User: The surface this binder covers is a patch of helices, loops and strands toward the C-terminal end of a KaiC-like domain-containing protein from unclassified Candidatus Altiarchaeales.

Target, possibly one domain of the protein: MDSLNRIMDEGDCFSCLVESPKERMRKDLFNTVNTVAGHGELVYVTTNEPYSTVADNLLALNINTRGIYYIDCISAISEGLDSVDVSFILDISDLNSLSIMVKKQLDRVKDGGFLFLDAVHTLWIYNKSSIVARFTQATVEKAQKAGVNVIFFIVDVKNKDLLRKIAPLFDYFIVSGDALNG

Starting minibinder: QREINPKEFKSIFFRFILENDIDGLEDEKVLDGFLDYFKDFLSENGLTSSLSDDEVKERARKHLDRYRYFQRL

Computed backbone of the complex, before any changes:
Amino acid sequence: MDSLNRIMDEGDCFSCLVESPKERMRKDLFNTVNTVAGHGELVYVTTNEPYSTVADNLLALNINTRGIYYIDCISAISEGLDSVDVSFILDISDLNSLSIMVKKQLDRVKDGGFLFLDAVHTLWIYNKSSIVARFTQATVEKAQKAGVNVIFFIVDVKNKDLLRKIAPLFDYFIVSGDALNG
Amino acid sequence: QREINPKEFKSIFFRFILENDIDGLEDEKVLDGFLDYFKDFLSENGLTSSLSDDEVKERARKHLDRYRYFQRL
Repeated sequence: MDSLNRIMDEGDCFSCLVESPKERMRKDLFNTVNTVAGHGELVYVTTNEPYSTVADNLLALNINTRGIYYIDCISAISEGLDSVDVSFILDISDLNSLSIMVKKQLDRVKDGGFLFLDAVHTLWIYNKSSIVARFTQATVEKAQKAGVNVIFFIVDVKNKDLLRKIAPLFDYFIVSGDALNG
Repeated sequence: QREINPKEFKSIFFRFILENDIDGLEDEKVLDGFLDYFKDFLSENGLTSSLSDDEVKERARKHLDRYRYFQRL
């Protein structure tokens, strides 16, 4: 995460893709949330855990959760349960609906806030990698126009098809674990 | 009427890449195609650029090189 701090010190709006080993991904994601908590508000897209599980884990780590707005893609809860701090996507395979919701929530964090997506490889389970790449490019564009920093996470897996398509779309690509790898 | 910025240039380039299959095309052919796409995009969206044709291709080449680098991983 030293690389992310250096990027943030430059002060420019940025987009970043973080590749992380599966066993380290949750730790890396929550450390990133902790790092940005003092810099701005955050839209957090959960694709592989319910928002409540994420919120509980952050609180247990004494990470400030004020200013986090969730888009929960996994809980499969009806639309009647949206609240100030959480919006739900009923069908994770519907990237158009997710894209619309992200655009809507970007207004909450414009001009210096952050957009996180916890596991872009989860979208790949339900959609072709080319469709995930188009979603990614559109999302980075919308965030850039809103002055919102983007951080996506992807799992370090052997099949690099998705990584090849989306990594070029970001300003920065960070590989977690290079310094501590055995 | 509005001048594009470098981040917008990059976005237009990757729109072109994602909308077109450039696999197997020589770099110069990709850059020529992008130049036409870029000019059409500016016209259709009321945007301007102070870049010459050569400058457009030179900037696009940097993004194409980065794209090709990741394709080899």

How do they meet?

Advisor: The binder's first helix lies along target A133 to Q144 and reaches P168 to D171, while its third helix covers target R164 to F173. All structures and outcomes here are computed, not measured. Every substitution is in the binder, and each candidate is built on and compared with the best design so far.

User: What do L18I and Q71F do together?

Advisor: The pair is computed to be strongly unfavorable. Binder L18 rests against target A133 and Q137, and Q71 hydrogen-bonds to the backbone of target R164, which a phenylalanine side chain cannot do. The candidate has no reliable predicted placement, and either change could be responsible.

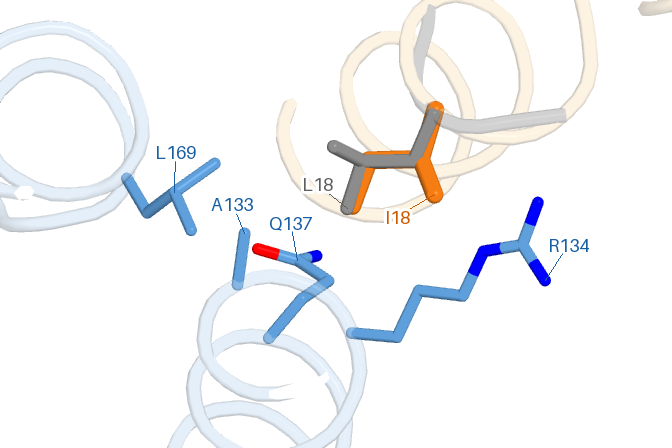
L18I overlaid on the earlier pose near target A133, R134 and Q137, with the old side chain gray, the new one orange and target residues blue. In every panel, a dashed line is a polar contact in that particular model; the discussion ignores those that don't recur across predictions.

User: And E8S with R66I?

Advisor: This is computed to be very unfavorable, with no dependable binding arrangement. Binder E8 only grazes target Q144, whereas R66 hydrogen-bonds to target F170's backbone. Isoleucine cannot supply that bond, though its effect is not isolated.

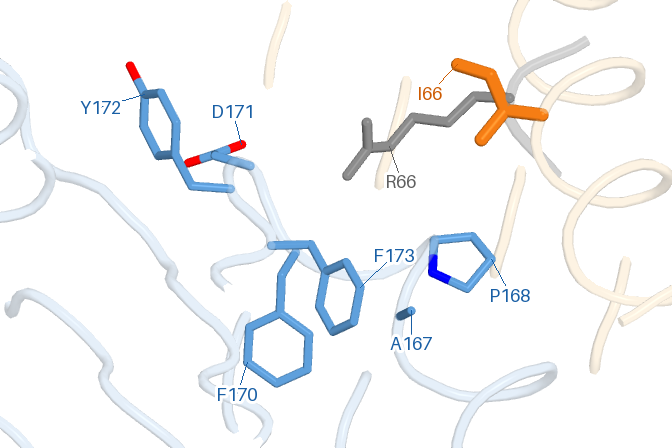
R66I near target P168, F170 and D171.

User: What about R66E alone?

Advisor: The computed effect is strongly unfavorable, and the binder's placement becomes uncertain. Glutamate cannot donate arginine's hydrogen bond to target F170, and its negative charge may be repelled by target D171.

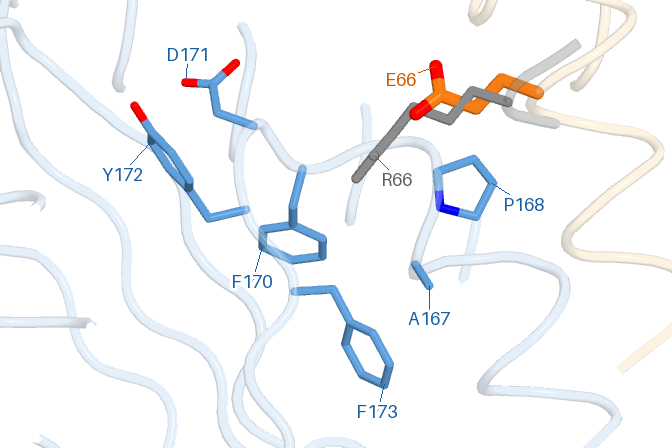
R66E beside target F170 and D171.

User: How does F14M fare?

Advisor: It is computed to be strongly favorable and becomes the best design so far. Like phenylalanine, methionine lies against target P168 and L169. Binder K10 and R66 gain hydrogen bonds to target P168's backbone, and R66 another to that of target D171. A slimmer, flexible side chain may let its neighbors settle closer.

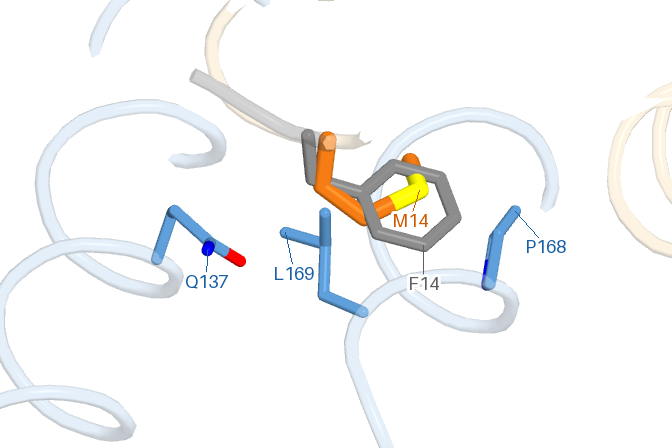
F14M near target Q137, P168 and L169.

User: What happens with N5Y, Y67L and Q71W?

Advisor: Together they are computed to be highly unfavorable. Binder N5 only brushes target Q144, but Y67 contacts target P168 and Q71 hydrogen-bonds to target R164. Reshaping both third-helix contacts could matter, but no trustworthy pose emerges to show how.

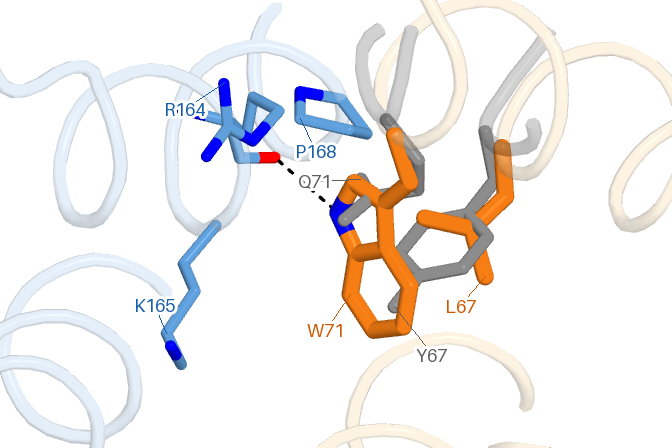
Q71W and Y67L near target R164, K165 and P168.

User: And L18R plus F70M?

Advisor: A large unfavorable change is computed, leaving the binding mode unresolved. Binder L18 sits against target A133 and Q137, and F70 against target A167, P168 and F173. Arginine brings positive charge near target R134, while methionine gives up an aromatic face; either might hurt.

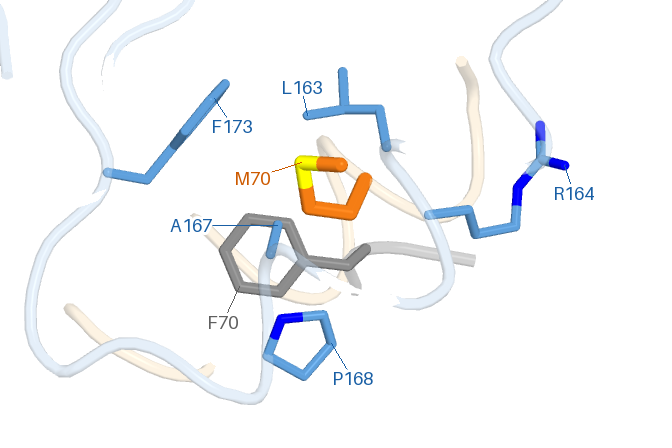
F70M near target A167, P168 and F173.

User: What does K10M do?

Advisor: It is computed to be unfavorable. Lysine hydrogen-bonds to the backbones of target P168 and F170 and forms a salt bridge with target D171. Methionine only skims this stretch, and binder R66 loses its bond to target D171 too. The charged tip appears to matter.

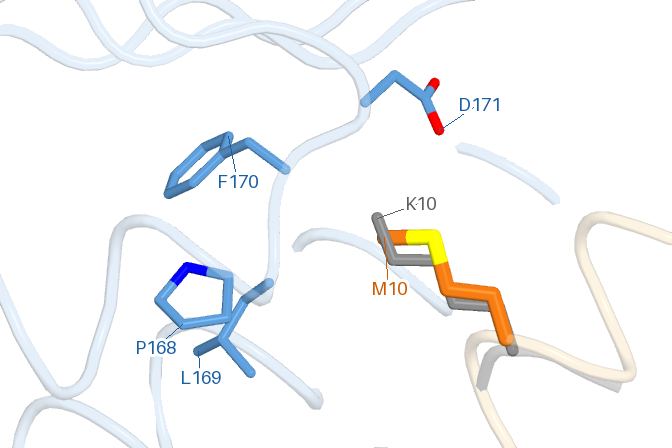
K10M beside target P168, F170 and D171.

User: How about M14N, E19D and G33I?

Advisor: This candidate is computed to be favorable, so all three carry forward. Binder N14 trades methionine's contact with target P168 for a hydrogen bond to target Q137, while still touching L169. Binder D19 forms a salt bridge with target R134, which E19 hardly reaches. Position 33 has no lasting target contact either way. The new polar pairings may outweigh lost bonds from binder K10 to target P168 and binder S11 to target Q137, but no substitution is isolated.

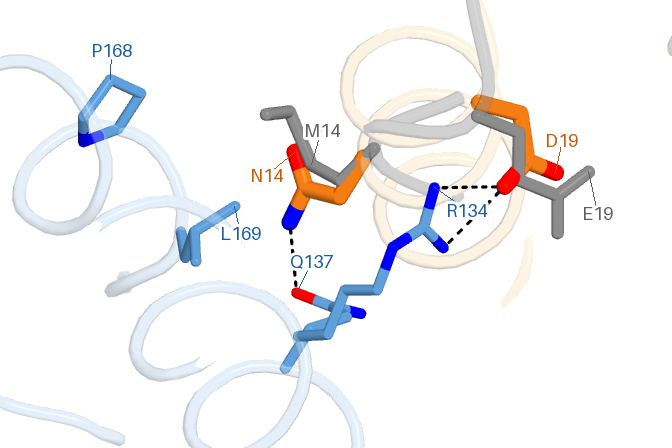
M14N and E19D near target R134, Q137 and L169.

User: What comes of V30A with R66W?

Advisor: The pair is computed to be favorable and joins the best design so far. Tryptophan keeps arginine's hydrogen bonds to the backbones of target P168 and F170, and adds packing against P168, Y172, F173 and L180 to G182. Offering both a donor and a broad ring plausibly helps. Binder position 30 makes no stable target contact before or after, though an indirect contribution remains possible.

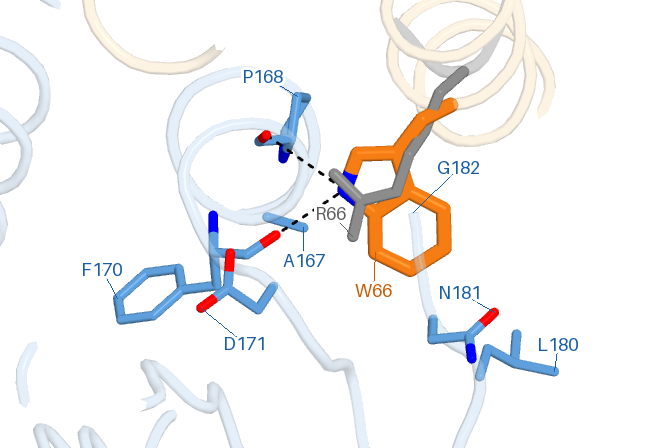
R66W near target P168, F170, L180 and G182.

User: And L18S?

Advisor: This single substitution is computed to be sharply unfavorable, with no convincing pose. Leucine packs against target R134 and Q137, and its backbone hydrogen-bonds to R134. Small, polar serine probably leaves that surface uncovered.

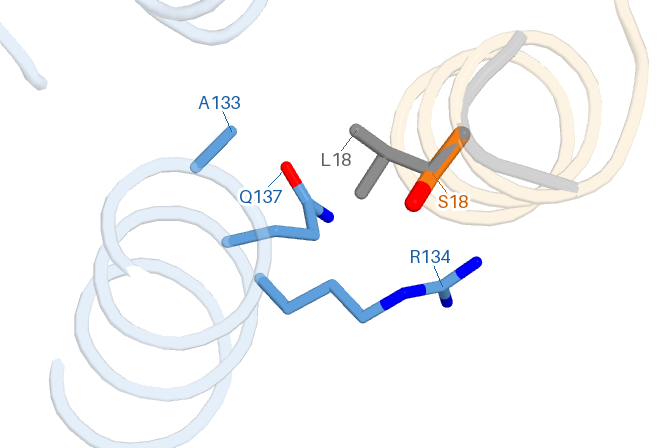
L18S overlaid on the earlier pose near target A133, R134 and Q137.

User: What if N14F, D19E and W66R restore those starting residues?

Advisor: That is computed to be strongly unfavorable. Binder F14 touches target P168 and L169 but lacks asparagine's hydrogen bonds to Q137 and L169. Binder E19 loses the salt bridge to target R134. Binder R66 keeps the bond to target F170 without tryptophan's broad packing. Binder K7 also loses its salt bridge to target D171. These losses cannot be weighed separately.

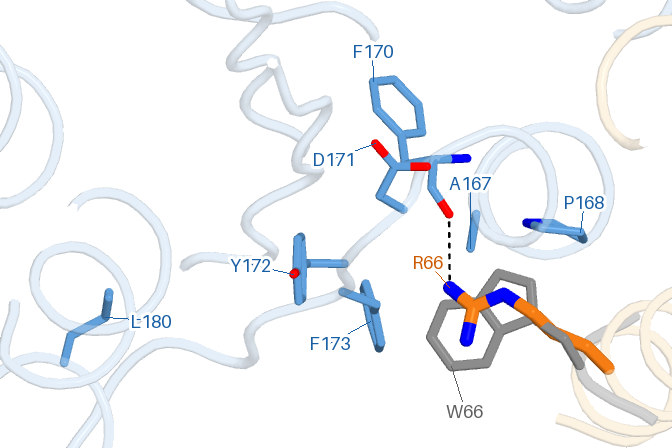
W66R near target P168, F170, F173 and L180.

User: What about N14F, L18I and F70Q?

Advisor: The computed result is heavily unfavorable, and the complex has no well-defined arrangement. Phenylalanine lacks binder N14's hydrogen-bonding amide, isoleucine reshapes the contact with target R134 and Q137, and glutamine puts a polar group against nonpolar target A167, P168 and F173. Any could contribute.

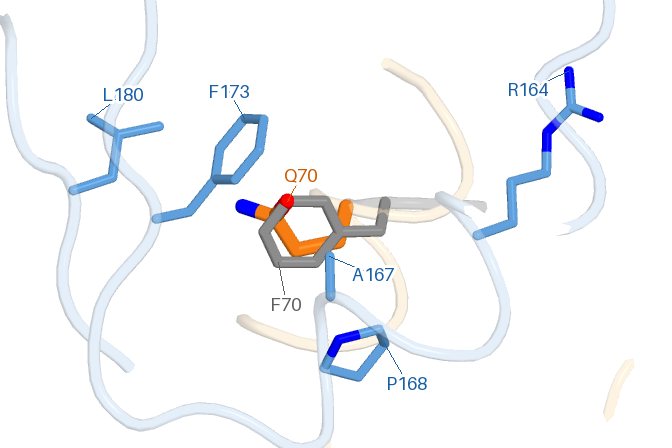
F70Q overlaid on the earlier pose near target A167, P168 and F173.

User: And K10P, Y67D and Q71F?

Advisor: These are computed to be very unfavorable, with no credible placement. Proline removes the charge that pairs with target D171 and may distort the first helix. Aspartate replaces a ring lying on target P168, and phenylalanine lacks the amide that bonds to target R164.

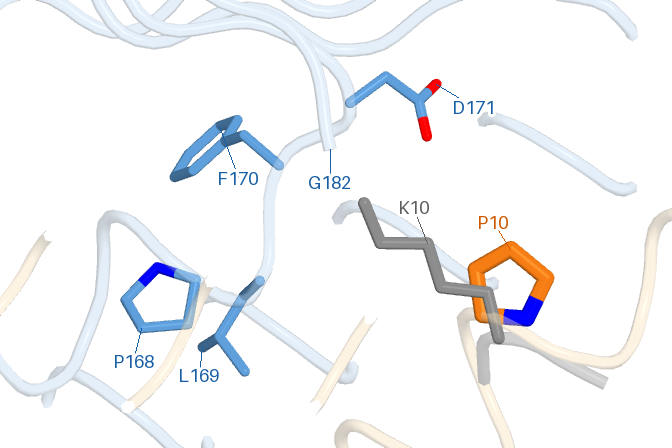
K10P overlaid on the earlier pose near target F170 and D171.

User: How does Y67Q do?

Advisor: Glutamine here is computed to be unfavorable. It still contacts target P168, but binder Q71 loses its hydrogen bond to target R164's backbone. Tyrosine's ring may seat this end of the helix better.

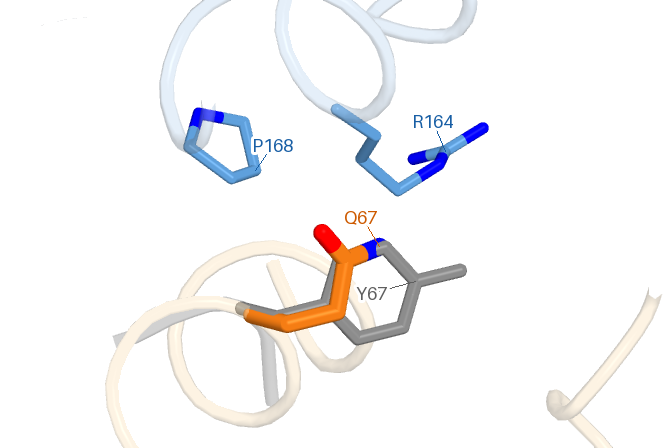
Y67Q near target R164 and P168.

User: What about R15K?

Advisor: It is computed to be roughly neutral and is not kept. Both side chains form a salt bridge with target E141, suggesting that either positive group serves. Binder S11 swaps contact with target E141 for a hydrogen bond to target Q137.

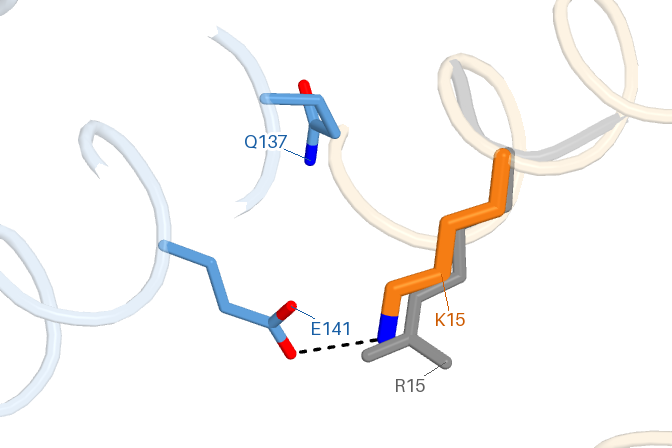
R15K near target Q137 and E141.

User: And K10F, S11W and W66S?

Advisor: The combination is computed to be strongly unfavorable, and its pose is unreliable. It removes binder K10's salt bridge to target D171 and W66's extensive packing, and may crowd target E141, where small S11 sits.

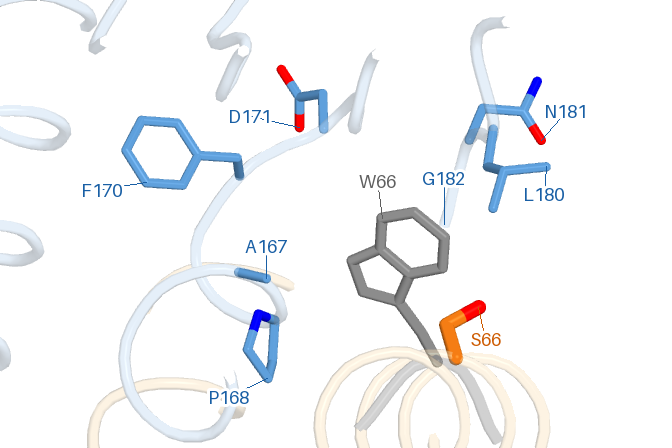
W66S overlaid on the earlier pose near target P168, F170 and L180.

User: Which design is best overall, and what does this target want?

Advisor: The best carries F14N, E19D, V30A, G33I and R66W. Relative to the start it is computed to be strongly favorable, with a confidently predicted interface.

Its sequence: QREINPKEFKSIFNRFILDNDIDGLEDEKALDIFLDYFKDFLSENGLTSSLSDDEVKERARKHLDWYRYFQRL

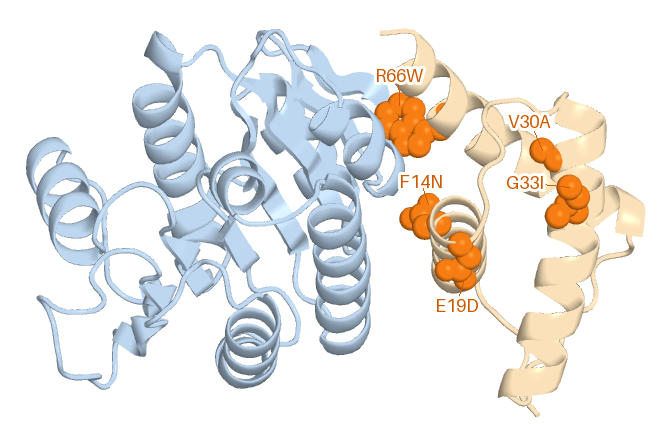
The final complex, with the target pale blue, the binder pale orange and side chains differing from the start as orange spheres.

On the first helix, the predictions favor lysine at binder position 10 for target F170 and D171, alongside the unchanged K7, and arginine or lysine at 15 for target E141. They favor leucine at 18 against target R134 and Q137 and, tested only in combination, asparagine at 14 for Q137 and aspartate at 19 for R134.

On the third helix, they favor aromatic side chains around target P168: tryptophan at binder position 66, which also donates to the target backbone, and tyrosine at 67. Binder F70, against target F173, and Q71, bonded to target R164, appear worth keeping, though neither is changed alone.

The predictions argue against removing the charge at binder position 10, restoring bulky phenylalanine at 14, shrinking 18 to serine, placing an acid at 66 or giving up the ring at 67.